Nanobody changes at a surface of CheD

The surface covered by this nanobody combined a patch of strands, their neighbouring loops and one side of a helix. It belonged to the chemoreceptor glutamine deamidase CheD from an unclassified Rheinheimera. None of these binders was made or assayed, so all structures and binding effects are predictions.

Target sequence: MMSSAPSDRDFANTAWSRPGKLYLQPGELYVGAGYPLIQTLLGSCVAVCASHSVSGHLAICHLVLPGGQGKVAADYRFANHSLPVLYRAVTQLAPAQHWQWRLFGGASISGERDYFAVGQQNLAAVAAFASKHQIRFCHSDTGGQQGRIIQLRQDGSFSLQYCGPSI

Starting nanobody: QVQLQESGGGLVQPGGSLRLSCAASGSIKYIIQYGWYRQAPGKQREQVATIFMRGRTVYADSVKGRFTISRDNAKNTVYLQMNSLKPEDTAVYYCNALVEGEDGRIDFSWGQGTQVTVSS

Computed backbone of the complex, before any changes:
């Protein structure tokens, strides 16, 4: 049953209703050690994830758009608002290279309005930020035409399941 | 730079209620998230509630339906209303916040904790 992800196949196929699970919604940002499992659903949206398994801390943002015009400060739907906050929170807790960084999402979902470019734009914004801060993703699963359900655990493991055409 | 101070802990009978408060002070532009954690002797610290910047709340299953987290942005304060308290809720309760300061710095800060004891 084991896939290339560290979780078993049963975990990937079951409902994520166990105690201590955080479902992270679009435009949210979380940093903490309080949830053994964090789940999010991605279409053209992008999740930037960092895990520090020694301390059990997880940091994740769910990006919806690459940039906002700054009118609504701290609007974490926007990569240019949430990525600096995520990075600074992570590096306050431990040096950036002590975290396992992962990147998911950015699909081109057929049947949505004009969102094809949004996934690519989100990924480009993340790539620029990662280059600036010398962040290396130990795992990336991006692009394509399917949505994703990702699950992150405090031990640094994750699972990924592809899902229907839109979110 | 950002300091968090809990209050409202104490001794309460099973079935009783307490309200914890946590006031944030310092250079604060936005409080991005608040959390309440607890730690009992010999146990790992657990997060019992989270409130996000726009007000969405999430609870640990062990406290769902009994505890309510809320925030007052004008006072930079987070609350934990604890109802129907049980002996297993006995712990030191800590508040935690992720804060953007006026100068753009990001602080991930903890309070010192407040003891809650549920005992007959």
């Amino acid at each position: 049953m084991m896939s290339s992800a560290p979780s078993d196949r049963d975990f990937a196929n079951t409902a994520w209703s166990r105690p201590g699970k955080l479902y992270l919604q679009p435009g949210e940002l979380y940093v903490g050690a309080g949830y053994p499992l964090i789940q999010t659903l991605l279409g053209s949206c992008v999740a930037v994830c960092a895990s520090h398994s020694v301390s059990g801390h997880l940091a994740i943002c769910h990006l919806v758009l690459p940039g906002g015009q700054g009118k609504v400060a701290a609007d974490y739907r926007f990569a240019n608002h949430s990525l600096p906050v995520l990075y600074r929170a992570v590096t306050q807790l431990a040096p950036a290279q002590h975290w396992q960084w992962r990147l998911f999402g950015g699909a081109s979902i057929s049947g949505e309005r004009d969102y094809f470019a949004v996934g690519q734009q989100n990924l480009a914004a993340v790539a620029a930020f990662a280059s600036k801060h010398q962040i290396r993703f130990c795992h990336s699963d991006t692009g394509g035409q399917q949505g994703r359900i990702i699950q992150l655990r405090q031990d640094g493991s994750f699972s990924l399941q592809y899902c229907g055409p839109s979110i | 730079q950002v300091q968090l101070q809990e209050s409202g802990g104490g001794l309460v009978q099973p079935g009783g209620s307490l309200r914890l408060s946590c006031a944030a002070s310092g250079s604060i532009k936005y409080i991005i998230q608040y959390g309440w954690y607890r730690q009992a002797p010999g146990k790992q610290r657990e997060q019992v509630a989270t409130i996000f910047m726009r007000g969405r709340t999430v609870y640990a299953d062990s406290v769902k339906g009994r505890f309510t987290i809320s925030r007052d942005n004008a006072k930079n304060t987070v609350y934990l209303q604890m109802n129907s308290l049980k002996p297993e809720d006995t712990a030191v309760y800590y508040c935690n916040a992720l804060v953007e300061g006026e100068d753009g710095r990001i602080d991930f800060s903890w309070g010192q904790g407040t003891q809650v004891t549920v005992s007959s």

Numbering runs sequentially along each chain, without an antibody scheme. Every change was made in the binder and compared with the current lead, initially the starting nanobody.

1. Glutamate 100 to methionine and aspartate 107 to tyrosine changed two CDR3 residues that only grazed the target, the first at Ala74, Tyr76 and Val85, the second at Gln92. The design ranked about the same and was not kept. Met100 brushed target Val85 and Arg88, and Tyr107 found no steady partner, so the larger hydrophobic groups apparently added little.

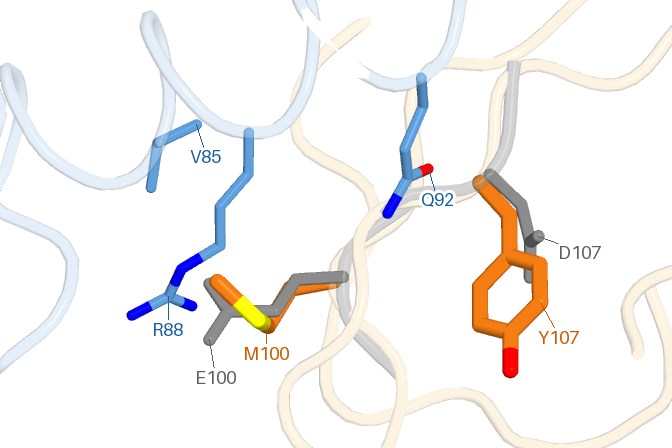
Glutamate 100 to methionine and aspartate 107 to tyrosine near target Val85, Arg88 and Gln92, with old side chains gray, new ones orange and target residues blue. Here and below, any dashes link polar atoms that lie close in one sampled model; a bond that most other predictions lack is treated as absent in the text.

2. Arginine 56 to asparagine in CDR2 came with glutamate 100 to glycine and phenylalanine 108 to methionine in CDR3. Arg56 had hydrogen bonded to target Gln25 and the Tyr23 backbone and formed a salt bridge with Glu28. Glu100 was peripheral, while Phe108 lay against target Val31 and Leu93. The variant ranked far worse, with no reliable pose. Asparagine lacks arginine's reach and charge, one possible cause among the three changes.

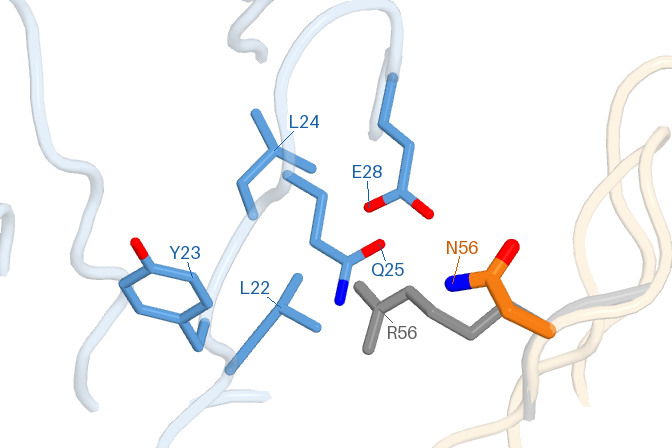
Arginine 56 to asparagine beside target Tyr23, Gln25 and Glu28.

3. This step combined tyrosine 30 to arginine in CDR1, phenylalanine 52 to tyrosine in CDR2 and isoleucine 106 to threonine in CDR3. The old residues had touched, respectively, target Ala73 and Ala74; Leu22, Leu24, Glu28 and Tyr30; and Val85, Arg88 and Ala89. By the model, binding became far less likely, and no dependable complex emerged. Adding hydroxyls at two largely nonpolar sites may have been costly.

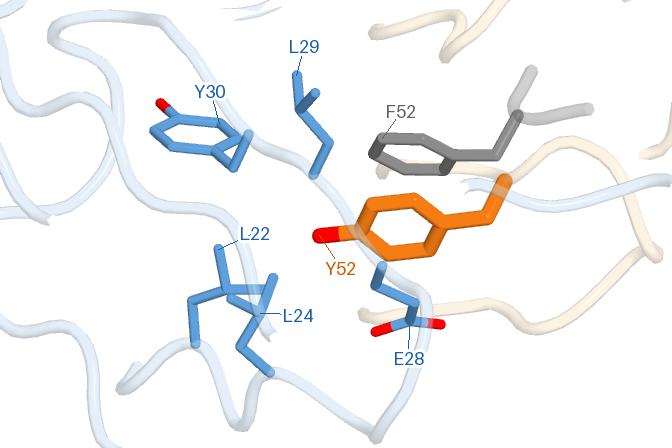
Phenylalanine 52 to tyrosine among target Leu22, Leu24, Glu28 and Tyr30.

4. Lysine 29 to tyrosine and isoleucine 32 to proline in CDR1 accompanied isoleucine 106 to valine. Lys29 had no lasting contact, Ile32 touched target Tyr76, and Ile106 rested on the helix. The predicted effect was positive, and this became the current lead. Tyr29 reached target Lys71, Pro32 and Val106 preserved the old contacts, and binder Glu100 gained a hydrogen bond to target Tyr76. Proline may have steadied the loop, though the three effects could not be separated.

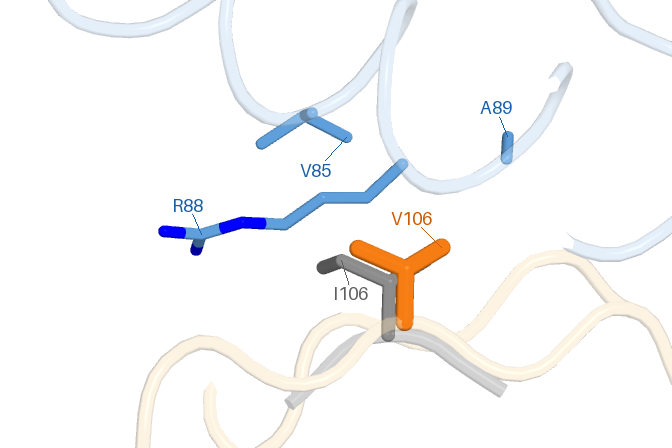
Isoleucine 106 to valine against target Val85, Arg88 and Ala89.

5. Phenylalanine 52 to glycine and arginine 54 to threonine both fell in CDR2. Phe52 had covered target Leu22, Leu24 and Glu28, and Arg54 had paired with target Asp75. Binding was predicted to weaken greatly, and the model could not place the binder with confidence. Removing the ring probably left a hydrophobic patch unfilled, although a salt bridge was removed too.

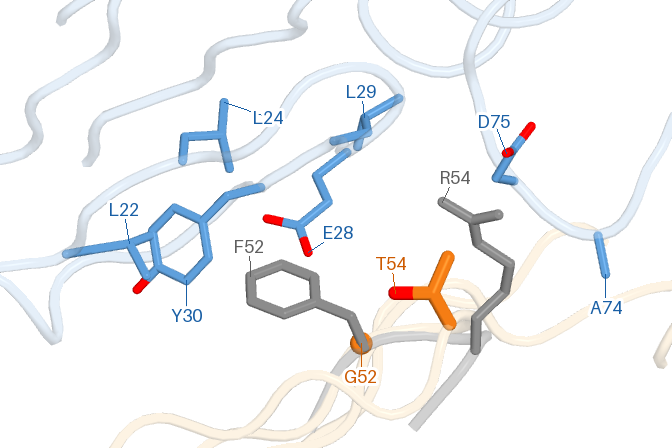
Phenylalanine 52 to glycine and arginine 54 to threonine near target Leu22, Leu24 and Asp75.

6. Next came phenylalanine 52 to tryptophan, arginine 56 to valine and phenylalanine 108 to leucine. The first two residues had flanked target Glu28, while Phe108 touched target Val31, Gly32, His57 and Leu93. This design ranked far worse and had no trustworthy pose. Tryptophan may have been too bulky, and valine could supply none of arginine's polar bonds.

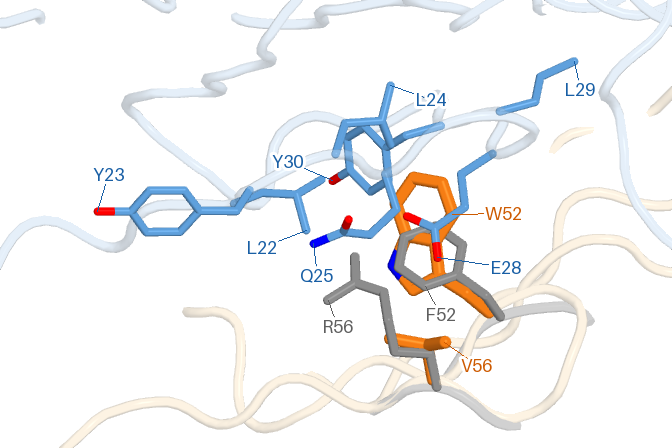
Phenylalanine 52 to tryptophan and arginine 56 to valine by target Leu22, Gln25 and Glu28.

7. Glutamine 33 to asparagine in CDR1 joined leucine 98 to proline and glycine 104 to asparagine in CDR3. Gln33 had hydrogen bonded to the backbone of target Val31, Leu98 had touched Val31 and Ala89, and the Gly104 backbone had bonded to target Arg88. The predicted effect was strongly negative. The pose shifted, both hydrogen bonds disappeared, and Pro98 retained only Val31. Asparagine was probably too short at 33, and proline may have distorted the base of CDR3.

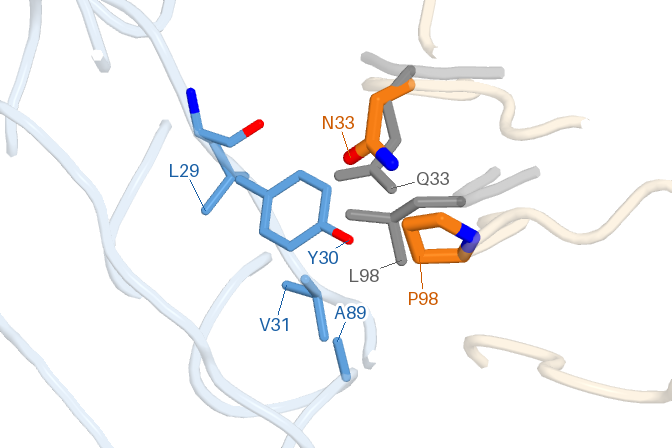
Glutamine 33 to asparagine and leucine 98 to proline near target Tyr30, Val31 and Ala89.

8. Threonine 50 to phenylalanine in CDR2 was tried with phenylalanine 52 to arginine and valine 106 to serine. Thr50 had hydrogen bonded to target Tyr35, while the others covered the leucine patch and the helix. The model found this variant far less likely to bind and settled on no convincing pose. Two nonpolar contacts had been handed to polar side chains, a plausible explanation.

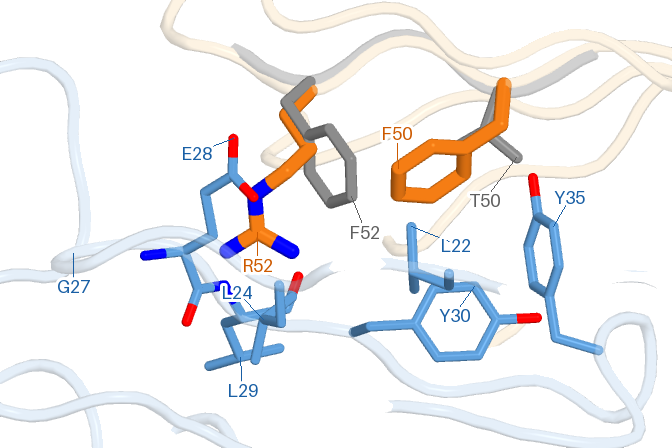
Phenylalanine 52 to arginine and threonine 50 to phenylalanine near target Leu22, Leu24 and Tyr35.

9. Valine 58 to aspartate in CDR2 was paired with glycine 104 to aspartate. Val58 had leaned on target Leu22 and Tyr35, and Gly104 had met Arg88 through its backbone. The design was predicted to bind more tightly and became the current lead. Both aspartates kept those contacts, Asp58 added a hydrogen bond to Tyr35, and Asp104 lay against Arg88, whose positive charge likely suited it.

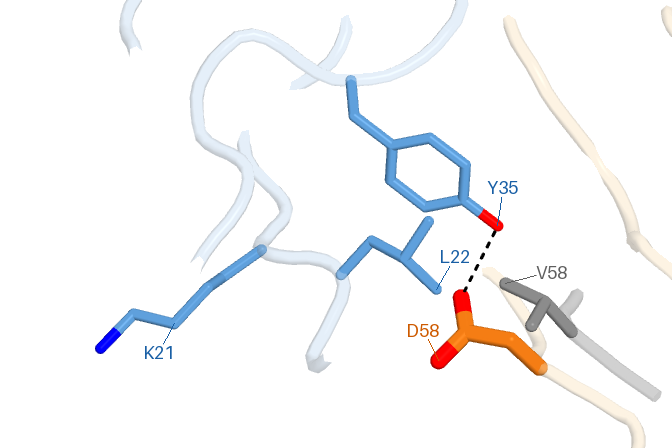
Valine 58 to aspartate beside target Lys21, Leu22 and Tyr35.

10. Tyrosine 29 to leucine, phenylalanine 52 to glutamate and aspartate 58 to valine altered the binder's contacts with target Lys71, the leucine patch and Tyr35, respectively. The ranking was far worse. In a displaced pose, Leu29 had no stable partner, Glu52 merely skimmed target Tyr30, and Val58 lacked the hydrogen bond. Since valine had served at 58 before, a likelier culprit was the acid placed near the leucines and target Glu28.

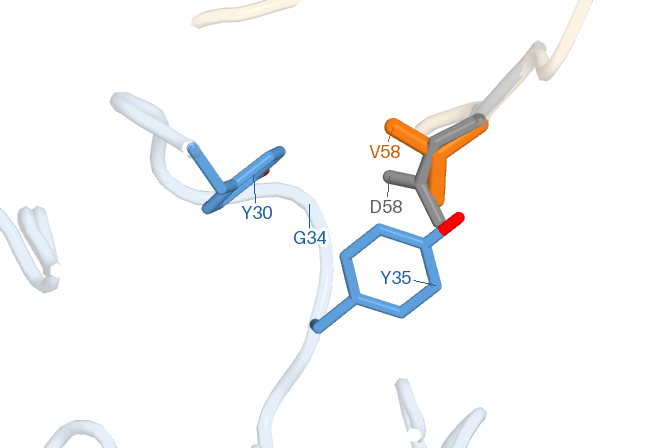
Aspartate 58 to valine near target Tyr30, Gly34 and Tyr35.

11. Threonine 50 to isoleucine, methionine 53 to alanine and aspartate 58 to glycine all lay in CDR2. Thr50 and Asp58 had hydrogen bonded to target Tyr35, and Met53 had touched Ala74. Predicted binding was essentially unchanged, so the current lead stayed. Ile50 packed against target Tyr30 and Tyr35, Ala53 still reached Ala74, and Gly58 bonded to Tyr35 through its backbone, perhaps offsetting what was lost.

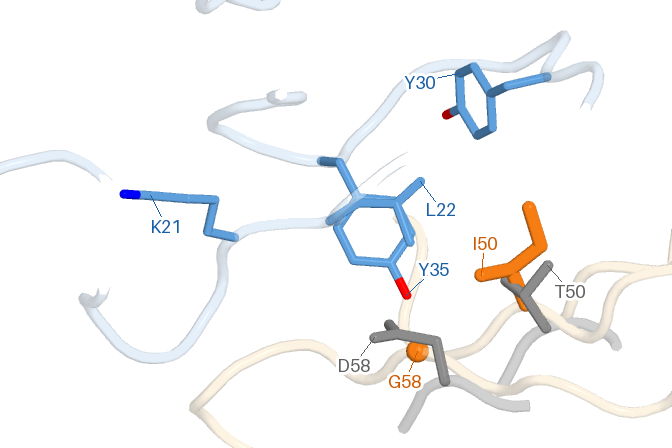
Aspartate 58 to glycine and threonine 50 to isoleucine around target Leu22, Tyr30 and Tyr35.

12. Glutamine 33 to isoleucine and leucine 98 to valine changed two residues that met target Val31, by a hydrogen bond and by packing, respectively. The pair was predicted to weaken binding. Ile33 still touched target Tyr30 and Val98 still touched Val31, but isoleucine's side chain cannot hydrogen bond, which likely explained the drop.

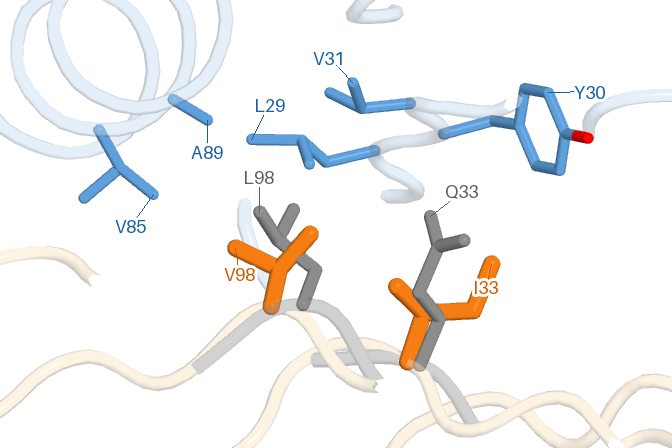
Glutamine 33 to isoleucine and leucine 98 to valine near target Tyr30 and Val31.

13. This step made three changes: tyrosine 30 to lysine, arginine 54 to serine and phenylalanine 108 to glutamate. The binder's Tyr30 had touched target Ala73, Arg54 had paired with Asp75, and Phe108 had covered Val31, Gly32 and Leu93. The design ranked better and took over as the current lead. Lys30 and Ser54 made only glancing contact, but Glu108 hydrogen bonded to target His57. Binder Met53 also spread onto target Asp75 and Tyr76, and binder Arg105 bonded to Gln92. These gains may have outweighed the losses, though no single change could be credited.

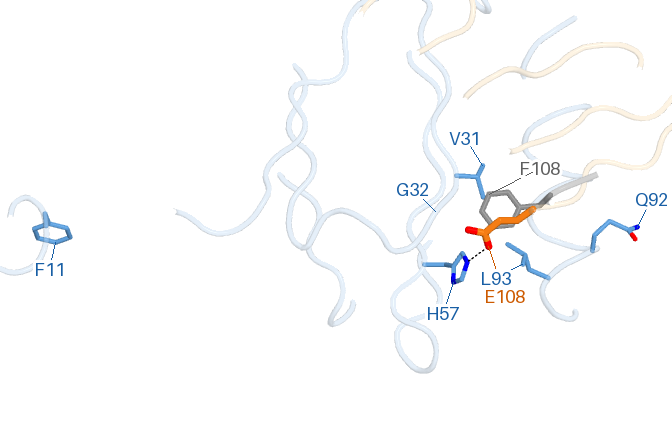
Phenylalanine 108 to glutamate near target Val31, His57, Gln92 and Leu93.

14. Aspartate 58 to glycine came with leucine 98 to phenylalanine and arginine 105 to leucine in CDR3. The old residues had engaged target Tyr35, Val31 and Gln92, in that order. Much weaker binding was predicted. Phe98 reached target Ala89, but the pose moved, Leu105 lost the Gln92 bond, and binder Glu108 let go of His57. Gly58 had been tolerated in step 11, so crowding at 98 or the lost bonds seemed more likely causes.

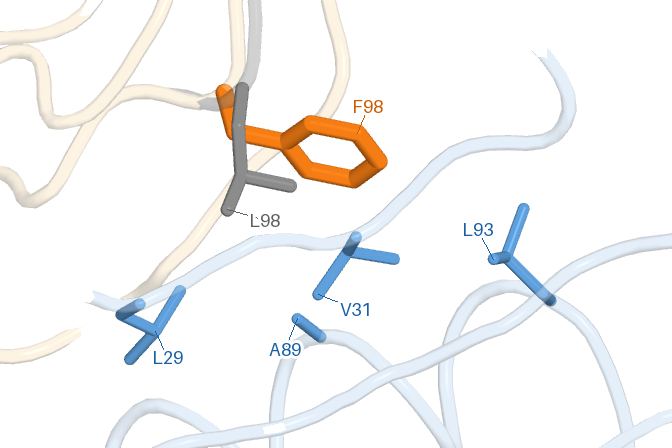
Leucine 98 to phenylalanine among target Leu29, Val31, Ala89 and Leu93.

15. Arginine 56 to glutamate and aspartate 58 to serine replaced the binder's partners for target Tyr23, Gln25 and Glu28, and for Leu22 and Tyr35. The variant was far less likely to bind, by the model. The binder shifted, and both new residues hardly reached the target. Turning the salt bridge with Glu28 into a meeting of like charges was the probable cause.

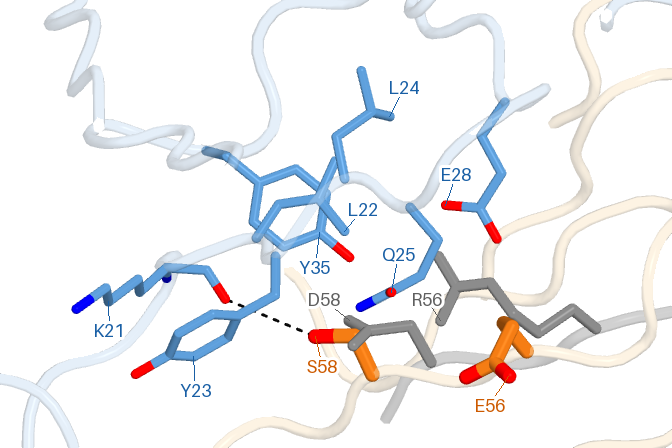
Arginine 56 to glutamate and aspartate 58 to serine near target Gln25, Glu28 and Tyr35.

16. Glutamine 33 to tryptophan, glutamate 100 to asparagine and valine 106 to alanine were combined. Gln33 had bonded to the target's Val31 backbone, Glu100 to Tyr76, and Val106 had sat on the helix. The predicted effect was large and negative. Trp33 lost its hydrogen bond, Asn100 bonded to target Arg88 instead of Tyr76, and Ala106 no longer reached Val85. The losses probably added up.

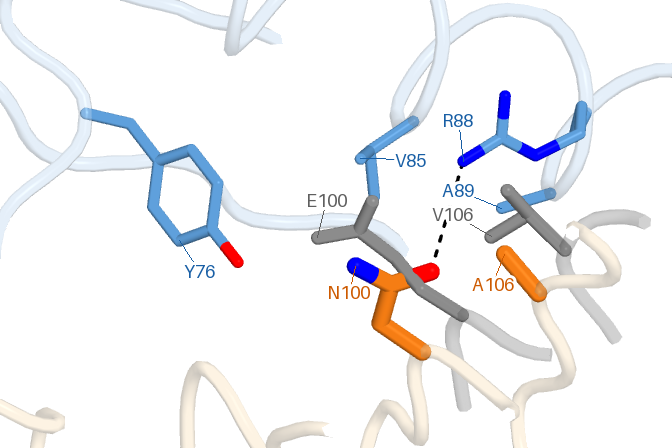
Valine 106 to alanine and glutamate 100 to asparagine near target Tyr76, Val85 and Arg88.

17. Phenylalanine 52 to isoleucine was paired with aspartate 104 to asparagine. Phe52 had packed against target Leu22, Leu24, Glu28 and Tyr30, and Asp104 by now formed a salt bridge with Arg88. The design ranked far worse, and its pose was uncertain. A branched side chain may not replace a flat ring, but the lost charge could also have mattered.

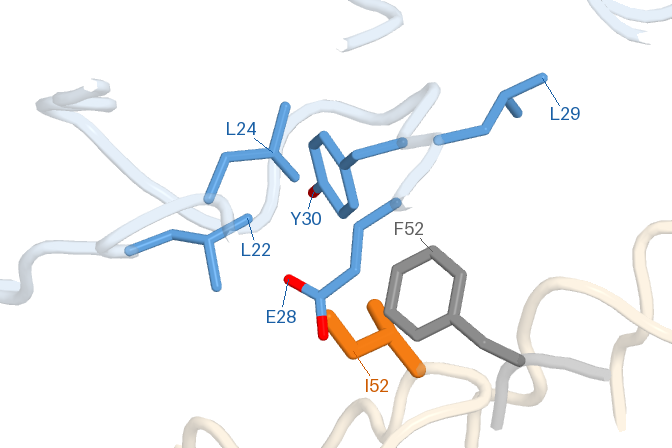
Phenylalanine 52 to isoleucine among target Leu22, Leu24, Glu28 and Tyr30.

The best design overall came from step 13 and carried the changes of steps 4, 9 and 13. It ranked far better than the start, with a confidently predicted interface.

Final nanobody: QVQLQESGGGLVQPGGSLRLSCAASGSIYKIPQYGWYRQAPGKQREQVATIFMSGRTDYADSVKGRFTISRDNAKNTVYLQMNSLKPEDTAVYYCNALVEGEDDRVDESWGQGTQVTVSS

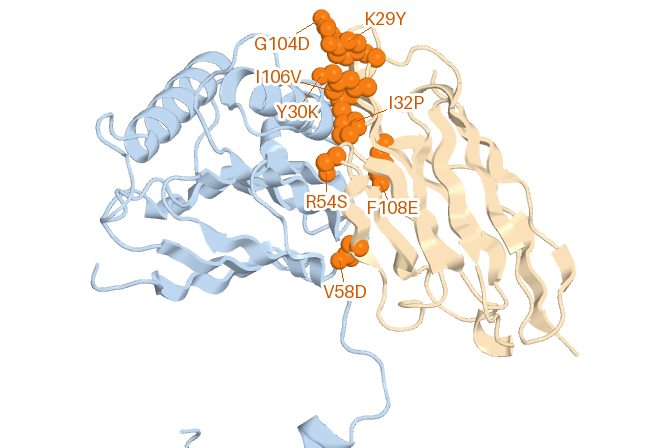
The final complex, with the target pale blue, the binder pale orange and side chains that differ from the start as orange spheres.

Against the target's strands, the predictions favored a binder with Phe52 over Leu22 and Leu24, Arg56 paired with Glu28, and Gln33 bonded to the Val31 backbone. Every variant that replaced one of these ranked worse, although each carried other changes too. Along the target's helix they favored a branched nonpolar residue at binder 106, an acid at 104 facing Arg88, and Arg105 reaching Gln92, with Leu98 packed on nearby Val31. Hydrogen bonds from binder Asp58, Glu100 and Glu108 to target Tyr35, Tyr76 and His57 completed the preferred interface, while binder positions 30, 50, 53, 54 and 58 allowed some variation. The predictions argued against negative charge facing Glu28, any substitute tried for the ring at 52, proline or a bulky ring at 98, and small or polar side chains at 106.